# Mutating a minibinder against ribonuclease HII

The starting design is a 64-residue minibinder that prediction cannot confidently place on its target, ribonuclease HII from the Parcubacteria group. Binding is judged from the interfaces of predicted structures, so structures and outcomes alike are computed rather than measured.

Target sequence: MDFNCIVGLDEVGRGPLAGPIVAAAVHISDFNVLKGMKFGDSKSMSAKRREKLFAFFKSKSEIKWGIGNVSNNTIDKINILEATKLAMRKALDNLNVKPDLVIIDGNFKIGLNVLELPVIKGDERIVSCSVASIVAKVTRDRLMDKYDLKYPEYGFKNHKGYGTKEHRDAIKKYGYSKIHRKSFRVK

Starting binder: MLTEEEYEEFAKVAKEHKKENPDEKITMVNYDPKTVIEYLPESEEKALLIIHHKGKKYVFIIPI

Each step mutates the incumbent, the best design so far.

## Step 1

Will the target be bound less tightly after I26L, P33D, E38Q and K57F?

No, it is predicted to be bound far more tightly, and all four mutations carry forward. A definite pose emerges. On binder strand 4, Phe57 pairs its backbone with target Phe3 and nestles against target Phe3, Asn4, Ile6, His27 and Phe31. In a binder loop, Leu26 meets target Phe39, Arg125, Ile126 and Val127 and pairs backbones with Glu124. Binder Gln38 hydrogen-bonds to the target's Val127 backbone, and the binder's Asp33 backbone to target Asn32. Phenylalanine plausibly suits its largely nonpolar site better than lysine, though no mutation can be credited alone.

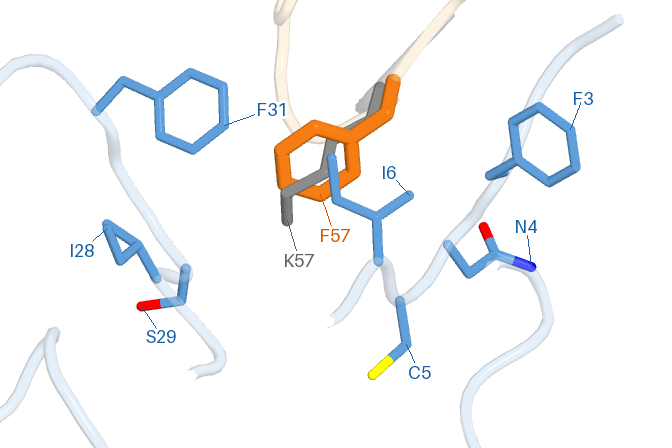
K57F near target Phe3, Ile6 and Phe31, with the old side chain gray, the new one orange and target residues blue. Here and below, any dashes link polar atoms that lie close in one sampled model; some don't hold up in repeat predictions, and the text doesn't count them.

## Step 2

Should I prioritize N30H with E42L when choosing which binders to make?

Yes, predicted binding rises, and both join the incumbent. On strand 1, His30 keeps asparagine's hydrogen bond to target Asn32 and contact with Lys35, and adds packing against Asn32. The binder's loop residue Leu42 only grazes target Arg125, giving up glutamate's salt bridge. The ring's added packing may help, but the two effects are not separated.

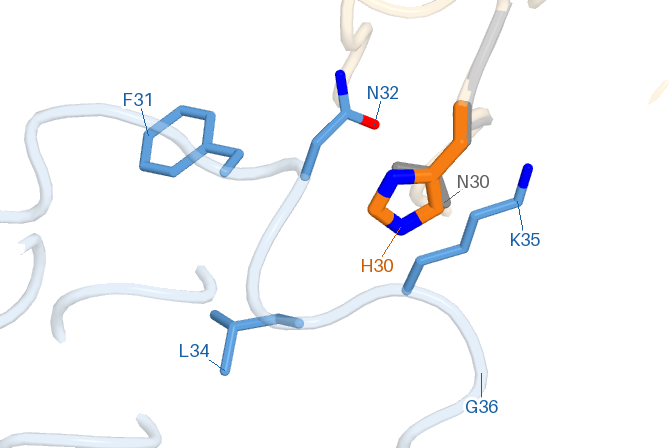
N30H beside target Asn32 and Lys35.

## Step 3

Does L48F reduce the binder's affinity for the target?

Yes, predicted affinity drops sharply, so Leu48 stays. Both side chains reach from binder strand 3 to target Leu117. The contacts do not explain the drop, though a rigid ring may fit less well.

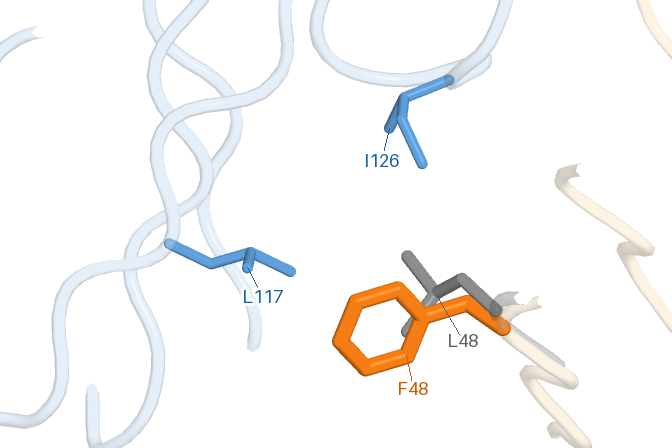
L48F near target Leu117 and Ile126.

## Step 4

How should L48Y rank against the incumbent in binding the target?

Far below it, by prediction. Tyrosine also rests on target Leu117, while binder Leu26 loses target Phe39 and some contacts appear elsewhere. Two aromatic failures suggest that this position prefers leucine's smaller, branched shape.

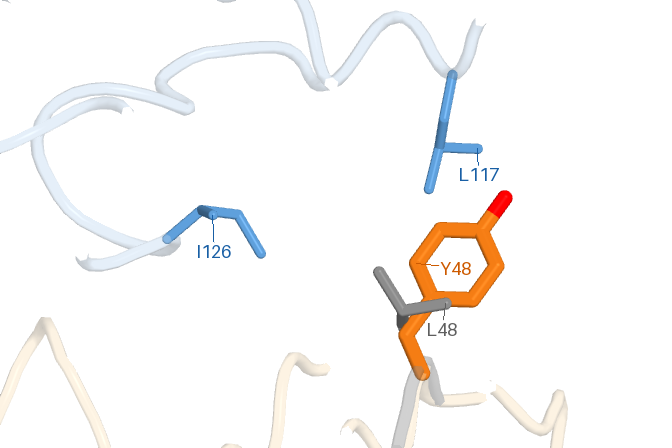
L48Y near target Leu117 and Ile126.

## Step 5

Will the target be bound less tightly after L26R, D32R, V36A and Y58H?

Yes, much less tightly in the prediction. Binder Arg26 gains hydrogen bonds to target Gly40, Asp123 and Ser130 but loses leucine's contact with Ile126. Binder Arg32 and Ala36 both let go of target Asn32. Binder His58 hydrogen-bonds to target Asp2, which loses its salt bridge to binder Lys56. The new polar contacts apparently cannot cover the losses.

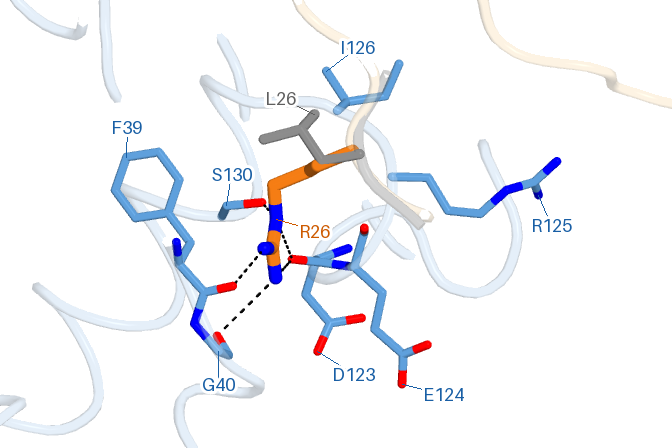
L26R among target Phe39, Asp123, Glu124 and Ser130.

## Step 6

Should I prioritize a binder carrying K25H, D32H, P41Y and V59W?

No, modelled binding falls steeply. Binder Trp59 lies against target Leu101 and Leu115, abandoning valine's contact with Phe3 and backbone pairing with Met1, so its bulk may displace strand 4. Binder His25 trades a salt bridge with target Glu124 for a hydrogen bond, and binder His32 loses its hold on target Asn32.

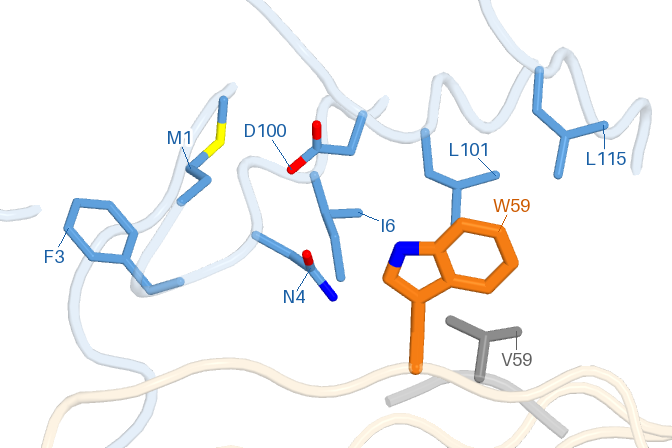
V59W near target Met1, Phe3, Leu101 and Leu115.

## Step 7

Do L26K, K34D, F57W and V59T reduce affinity for the target?

Yes, computed affinity falls greatly, and the binder can no longer be placed reliably. Binder positions 26, 57 and 59 all touch nonpolar target side chains in the incumbent. Adding charge, bulk and polarity there could disrupt docking, but there are no dependable new contacts to confirm it.

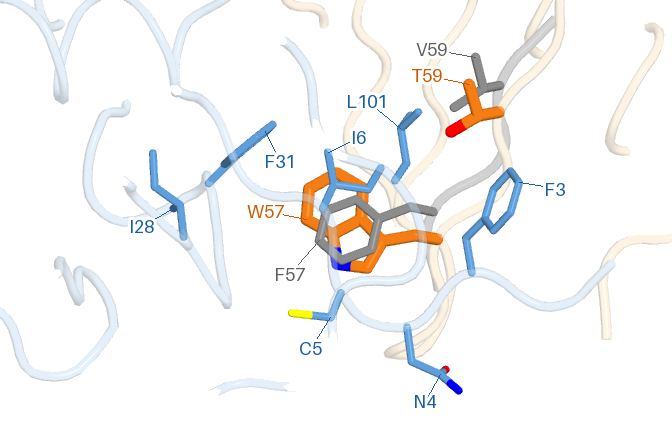
F57W and V59T with target Phe3, Ile6, Phe31 and Leu101.

## Step 8

Where should the variant with L26I and Y58D rank against the incumbent?

Far below it in predicted binding. Binder Ile26, which branches closer to the backbone than leucine, loses target Phe39, Ile126 and the backbone bond to Glu124. Binder Asp58 puts a negative charge beside target Asp2, where tyrosine otherwise rests, and the salt bridge from binder Lys56 disappears. Poor shape and repulsion may both contribute.

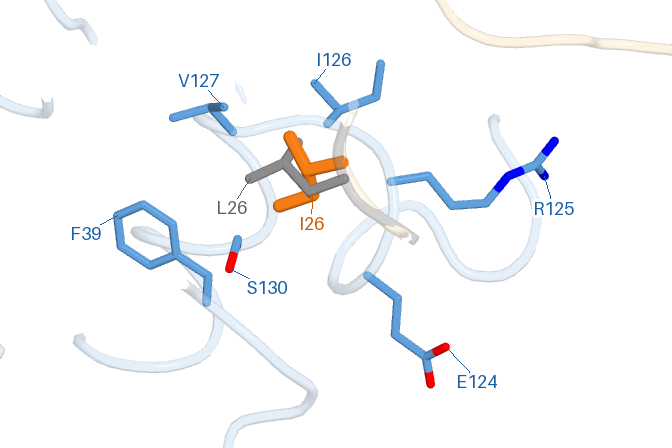
L26I near target Phe39, Glu124 and Ile126.

## Step 9

Will the target be held less tightly after F57Y?

Yes, the expected grip is far weaker. Tyrosine keeps most of phenylalanine's contacts and hydrogen-bonds to the target's Ile28 backbone, but loses His27. Farther away, binder Leu26 loses its backbone bond to target Glu124. Accommodating the hydroxyl may shift the binder at a cost the new bond cannot repay.

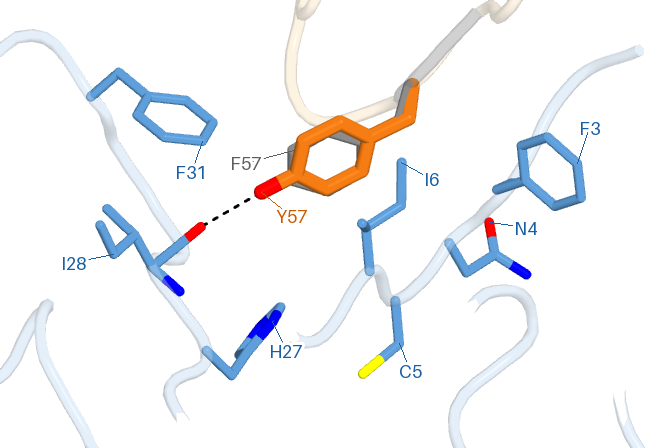
F57Y among target Phe3, His27, Ile28 and Phe31.

## Step 10

Should I put L40F with H52Q ahead of the incumbent when choosing what to make?

There is no particular reason to: predicted binding is about the same, and the incumbent stays. On strand 2, Phe40 adds target Val119 to leucine's contacts with Arg125 and Ile126. On strand 3, Gln52 adds hydrogen bonds to target Asp30 and the Phe31 backbone. Polar links to target Glu124 and Arg125 disappear, perhaps cancelling these gains.

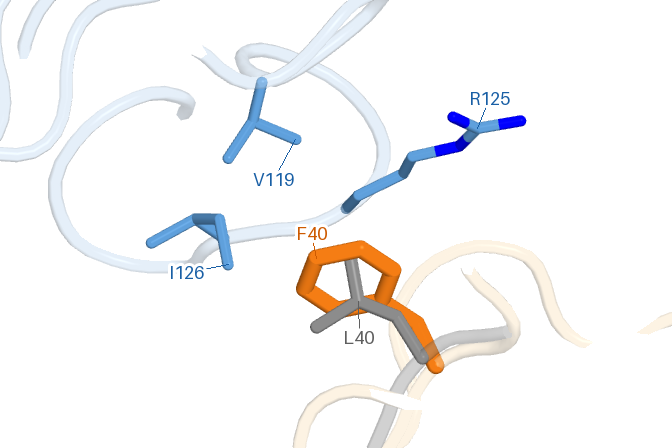
L40F beside target Val119, Arg125 and Ile126.

## Step 11

Does V36L lower the binder's affinity?

Yes, the predicted loss is large. On strand 2, valine touches target Phe31 and Asn32, whereas leucine touches only Phe31. Binder His30 also loses target Asn32, and binder Lys25 its salt bridge to target Glu124. The longer side chain may wedge a close fit apart.

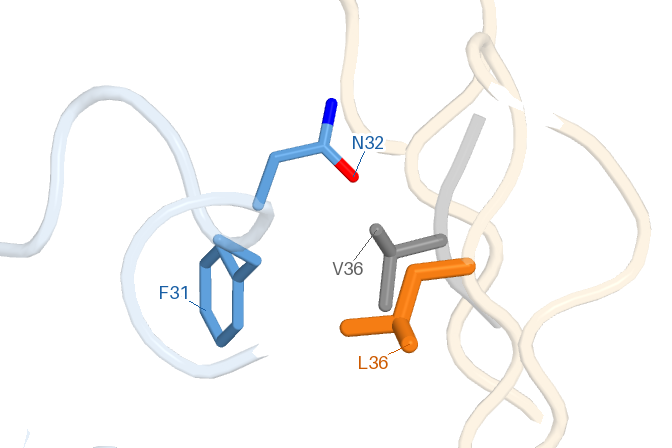
V36L beside target Phe31 and Asn32.

## Step 12

How should D32N with V59A be ranked against the incumbent?

Far below it in computed binding. Both positions keep their backbone hydrogen bonds, and binder Ala59 still touches target Phe3, although binder Phe57 loses target Asn4. Alanine may fill the space less well, but the contacts do not explain so large a fall.

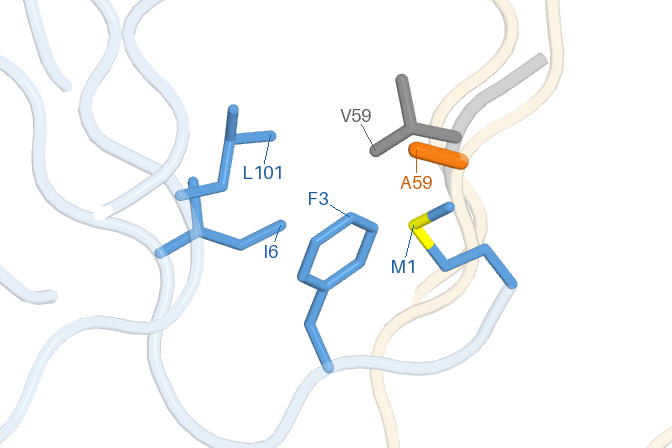
V59A near target Met1, Phe3 and Ile6.

## Step 13

Will binding be looser after L26N and K56Y?

Yes, it is predicted to be much looser. Binder Asn26 gains hydrogen bonds to target Ser130 and the nearby backbone but stops packing against Ile126 and Val127. Binder Tyr56 merely brushes the target, forfeiting lysine's salt bridge to Asp2. Either loss could be responsible.

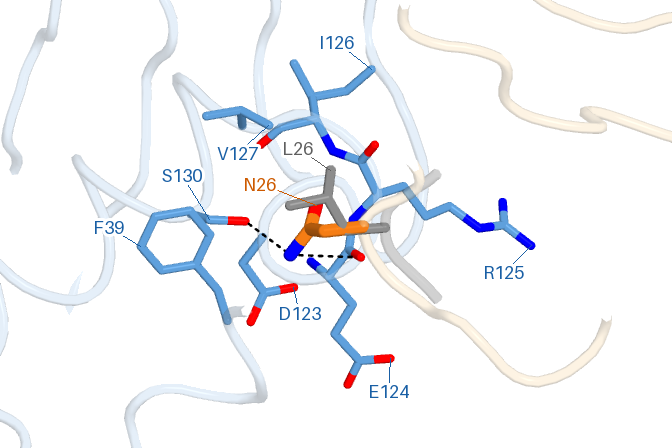
L26N among target Phe39, Glu124, Ile126 and Ser130.

## Step 14

Should I prioritize the combination of M28Y, H30Q, D33T and L40E?

No, expected binding drops a long way. Binder Tyr28 and Thr33 preserve the old contacts, but binder Gln30 loses packing against target Asn32. Binder Glu40 loses target Ile126 and forms no salt bridge with neighbouring Arg125, suggesting that nonpolar contact serves better there. Binder Lys25 also parts from target Glu124.

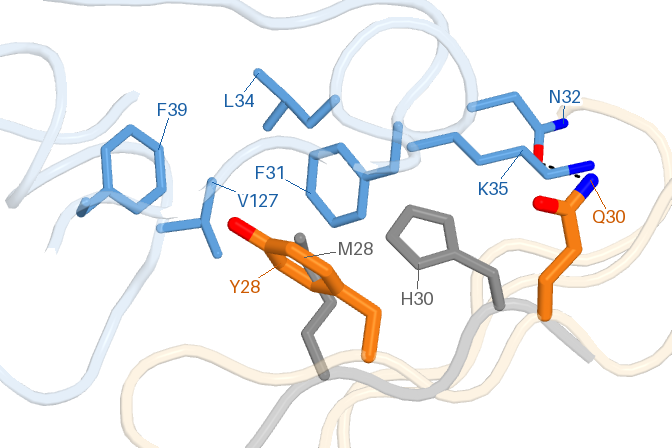
H30Q and M28Y near target Asn32, Lys35 and Val127.

## Step 15

Do H52F and K56Q reduce affinity for the target?

Yes, modelled affinity is far lower. Binder Phe52 extends histidine's contact with target Phe31 to Ser29 and Asp30, while binder His30 and Asp32 lose their bonds to target Asn32. Binder Gln56 exchanges the salt bridge with target Asp2 for a hydrogen bond to Asn4. The wider packing seems not to offset these polar losses.

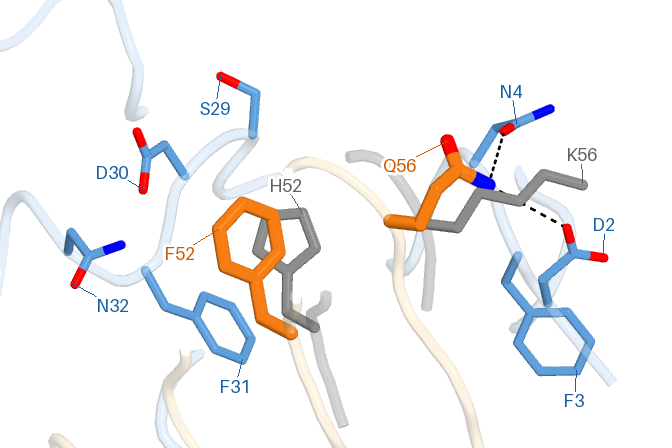
H52F and K56Q near target Asp2, Asn4, Asp30 and Phe31.

## Step 16

How should H52Q alone rank against the incumbent?

Above it in predicted binding, so it becomes the incumbent. Where histidine only leans on target Phe31, glutamine also touches Asp30 and hydrogen-bonds to the backbones of Ser29 and Phe31. A flexible amide, able to donate and accept hydrogen bonds, appears well suited to this stretch. By comparison, L40F seems to mask the benefit in step 10.

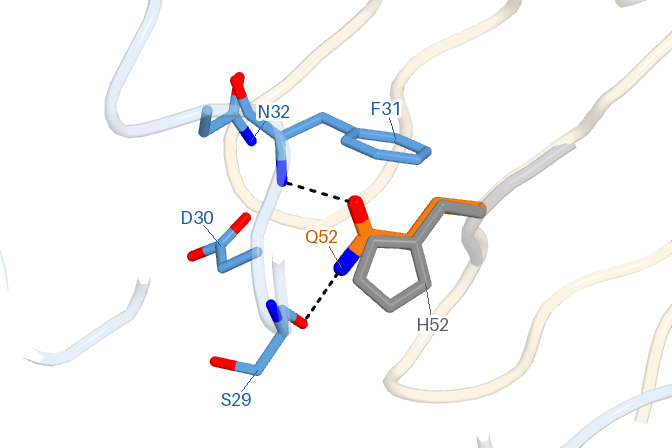
H52Q beside target Ser29, Asp30 and Phe31.

## Step 17

Will the target be bound less tightly after L26Q, L40I, L42F and F57M?

Yes, far less tightly according to the prediction. Binder Met57 keeps the backbone pairing but packs only against target Ile6 and Phe31. Binder Gln26 loses target Phe39, Ile126 and Val127. Binder Ile40 keeps leucine's contacts and Phe42 reaches target Leu117, but that probably cannot replace so much lost packing.

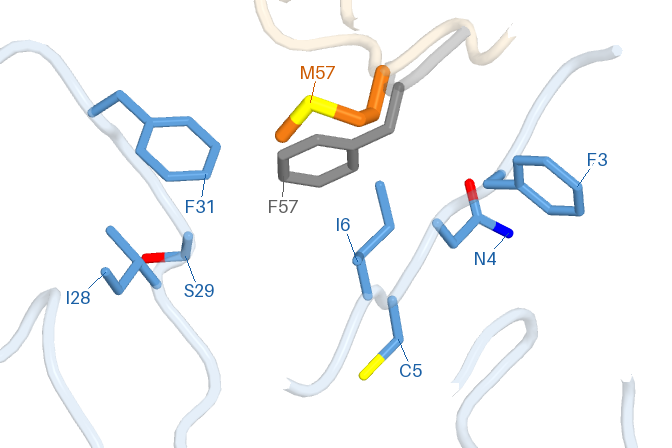
F57M among target Phe3, Ile6 and Phe31.

## Step 18

Should I prioritize a design with D32A, D33V, Q38N and F57W?

No, predicted binding falls heavily, and the incumbent stays. Despite its size, binder Trp57 loses target His27 and Ser29, suggesting a poorer fit. Binder Ala32 loses the backbone bond to target Asn32, while binder Asn38 adds a bond to the target's Arg125 backbone. No single cause is isolated.

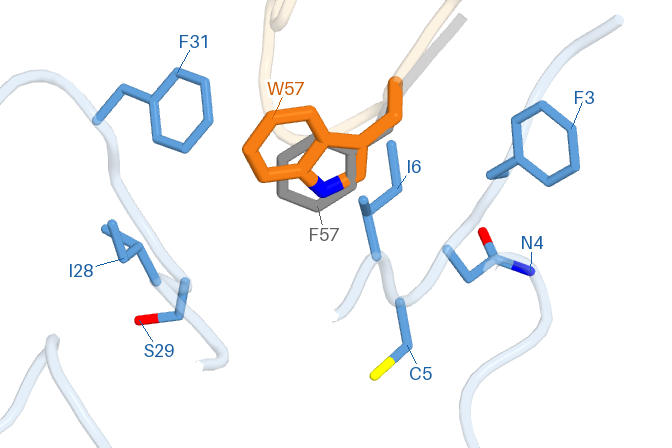
F57W among target Phe3, Ile6, Ser29 and Phe31.

## What does this target want from a binder?

The best design comes from step 16 and is predicted to bind far better than the start, with a confidently modelled interface. It carries I26L, N30H, P33D, E38Q, E42L, H52Q and K57F.

Final binder: MLTEEEYEEFAKVAKEHKKENPDEKLTMVHYDDKTVIQYLPLSEEKALLIIQHKGKFYVFIIPI

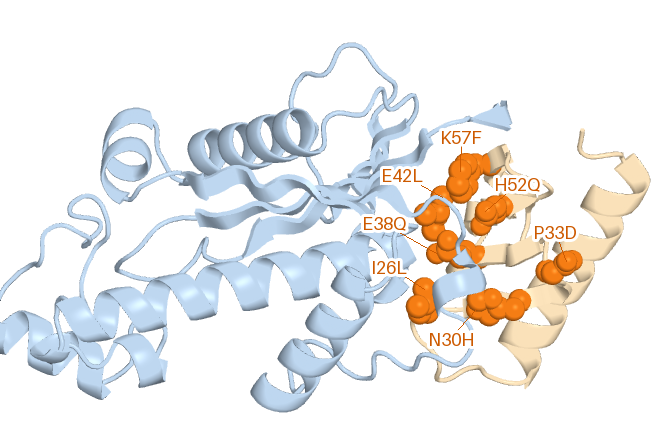
The final complex, with the target pale blue, the binder pale orange and side chains that differ from the start as orange spheres.

The predictions favor two closely fitted nonpolar anchors: binder Phe57 against target Phe3, Ile6, His27 and Phe31, and binder Leu26 against target Phe39, Ile126 and Val127. Even an added hydroxyl is costly at position 57. Every variant replacing Leu26 fares much worse, though each carries other mutations too.

Around the anchors, they favor modest aliphatic side chains on the binder: valine at 36 and 59, and leucine at 40 and 48. Binder positions 57 and 59 also pair backbones with the target's first strand.

The favored polar contacts are binder Gln38 and Gln52 bonding to target backbone, binder His30 and the backbone at 32 and 33 holding target Asn32, and binder Lys25 and Lys56 facing target Glu124 and Asp2. Of these, only Gln52 is tested alone.

The predictions argue against aromatic rings at binder position 48 and extra bulk at 36 or 57. Less directly, they disfavor polar residues at 26 and negative charge near target Asp2. Added hydrogen bonds appear to help when the existing packing survives.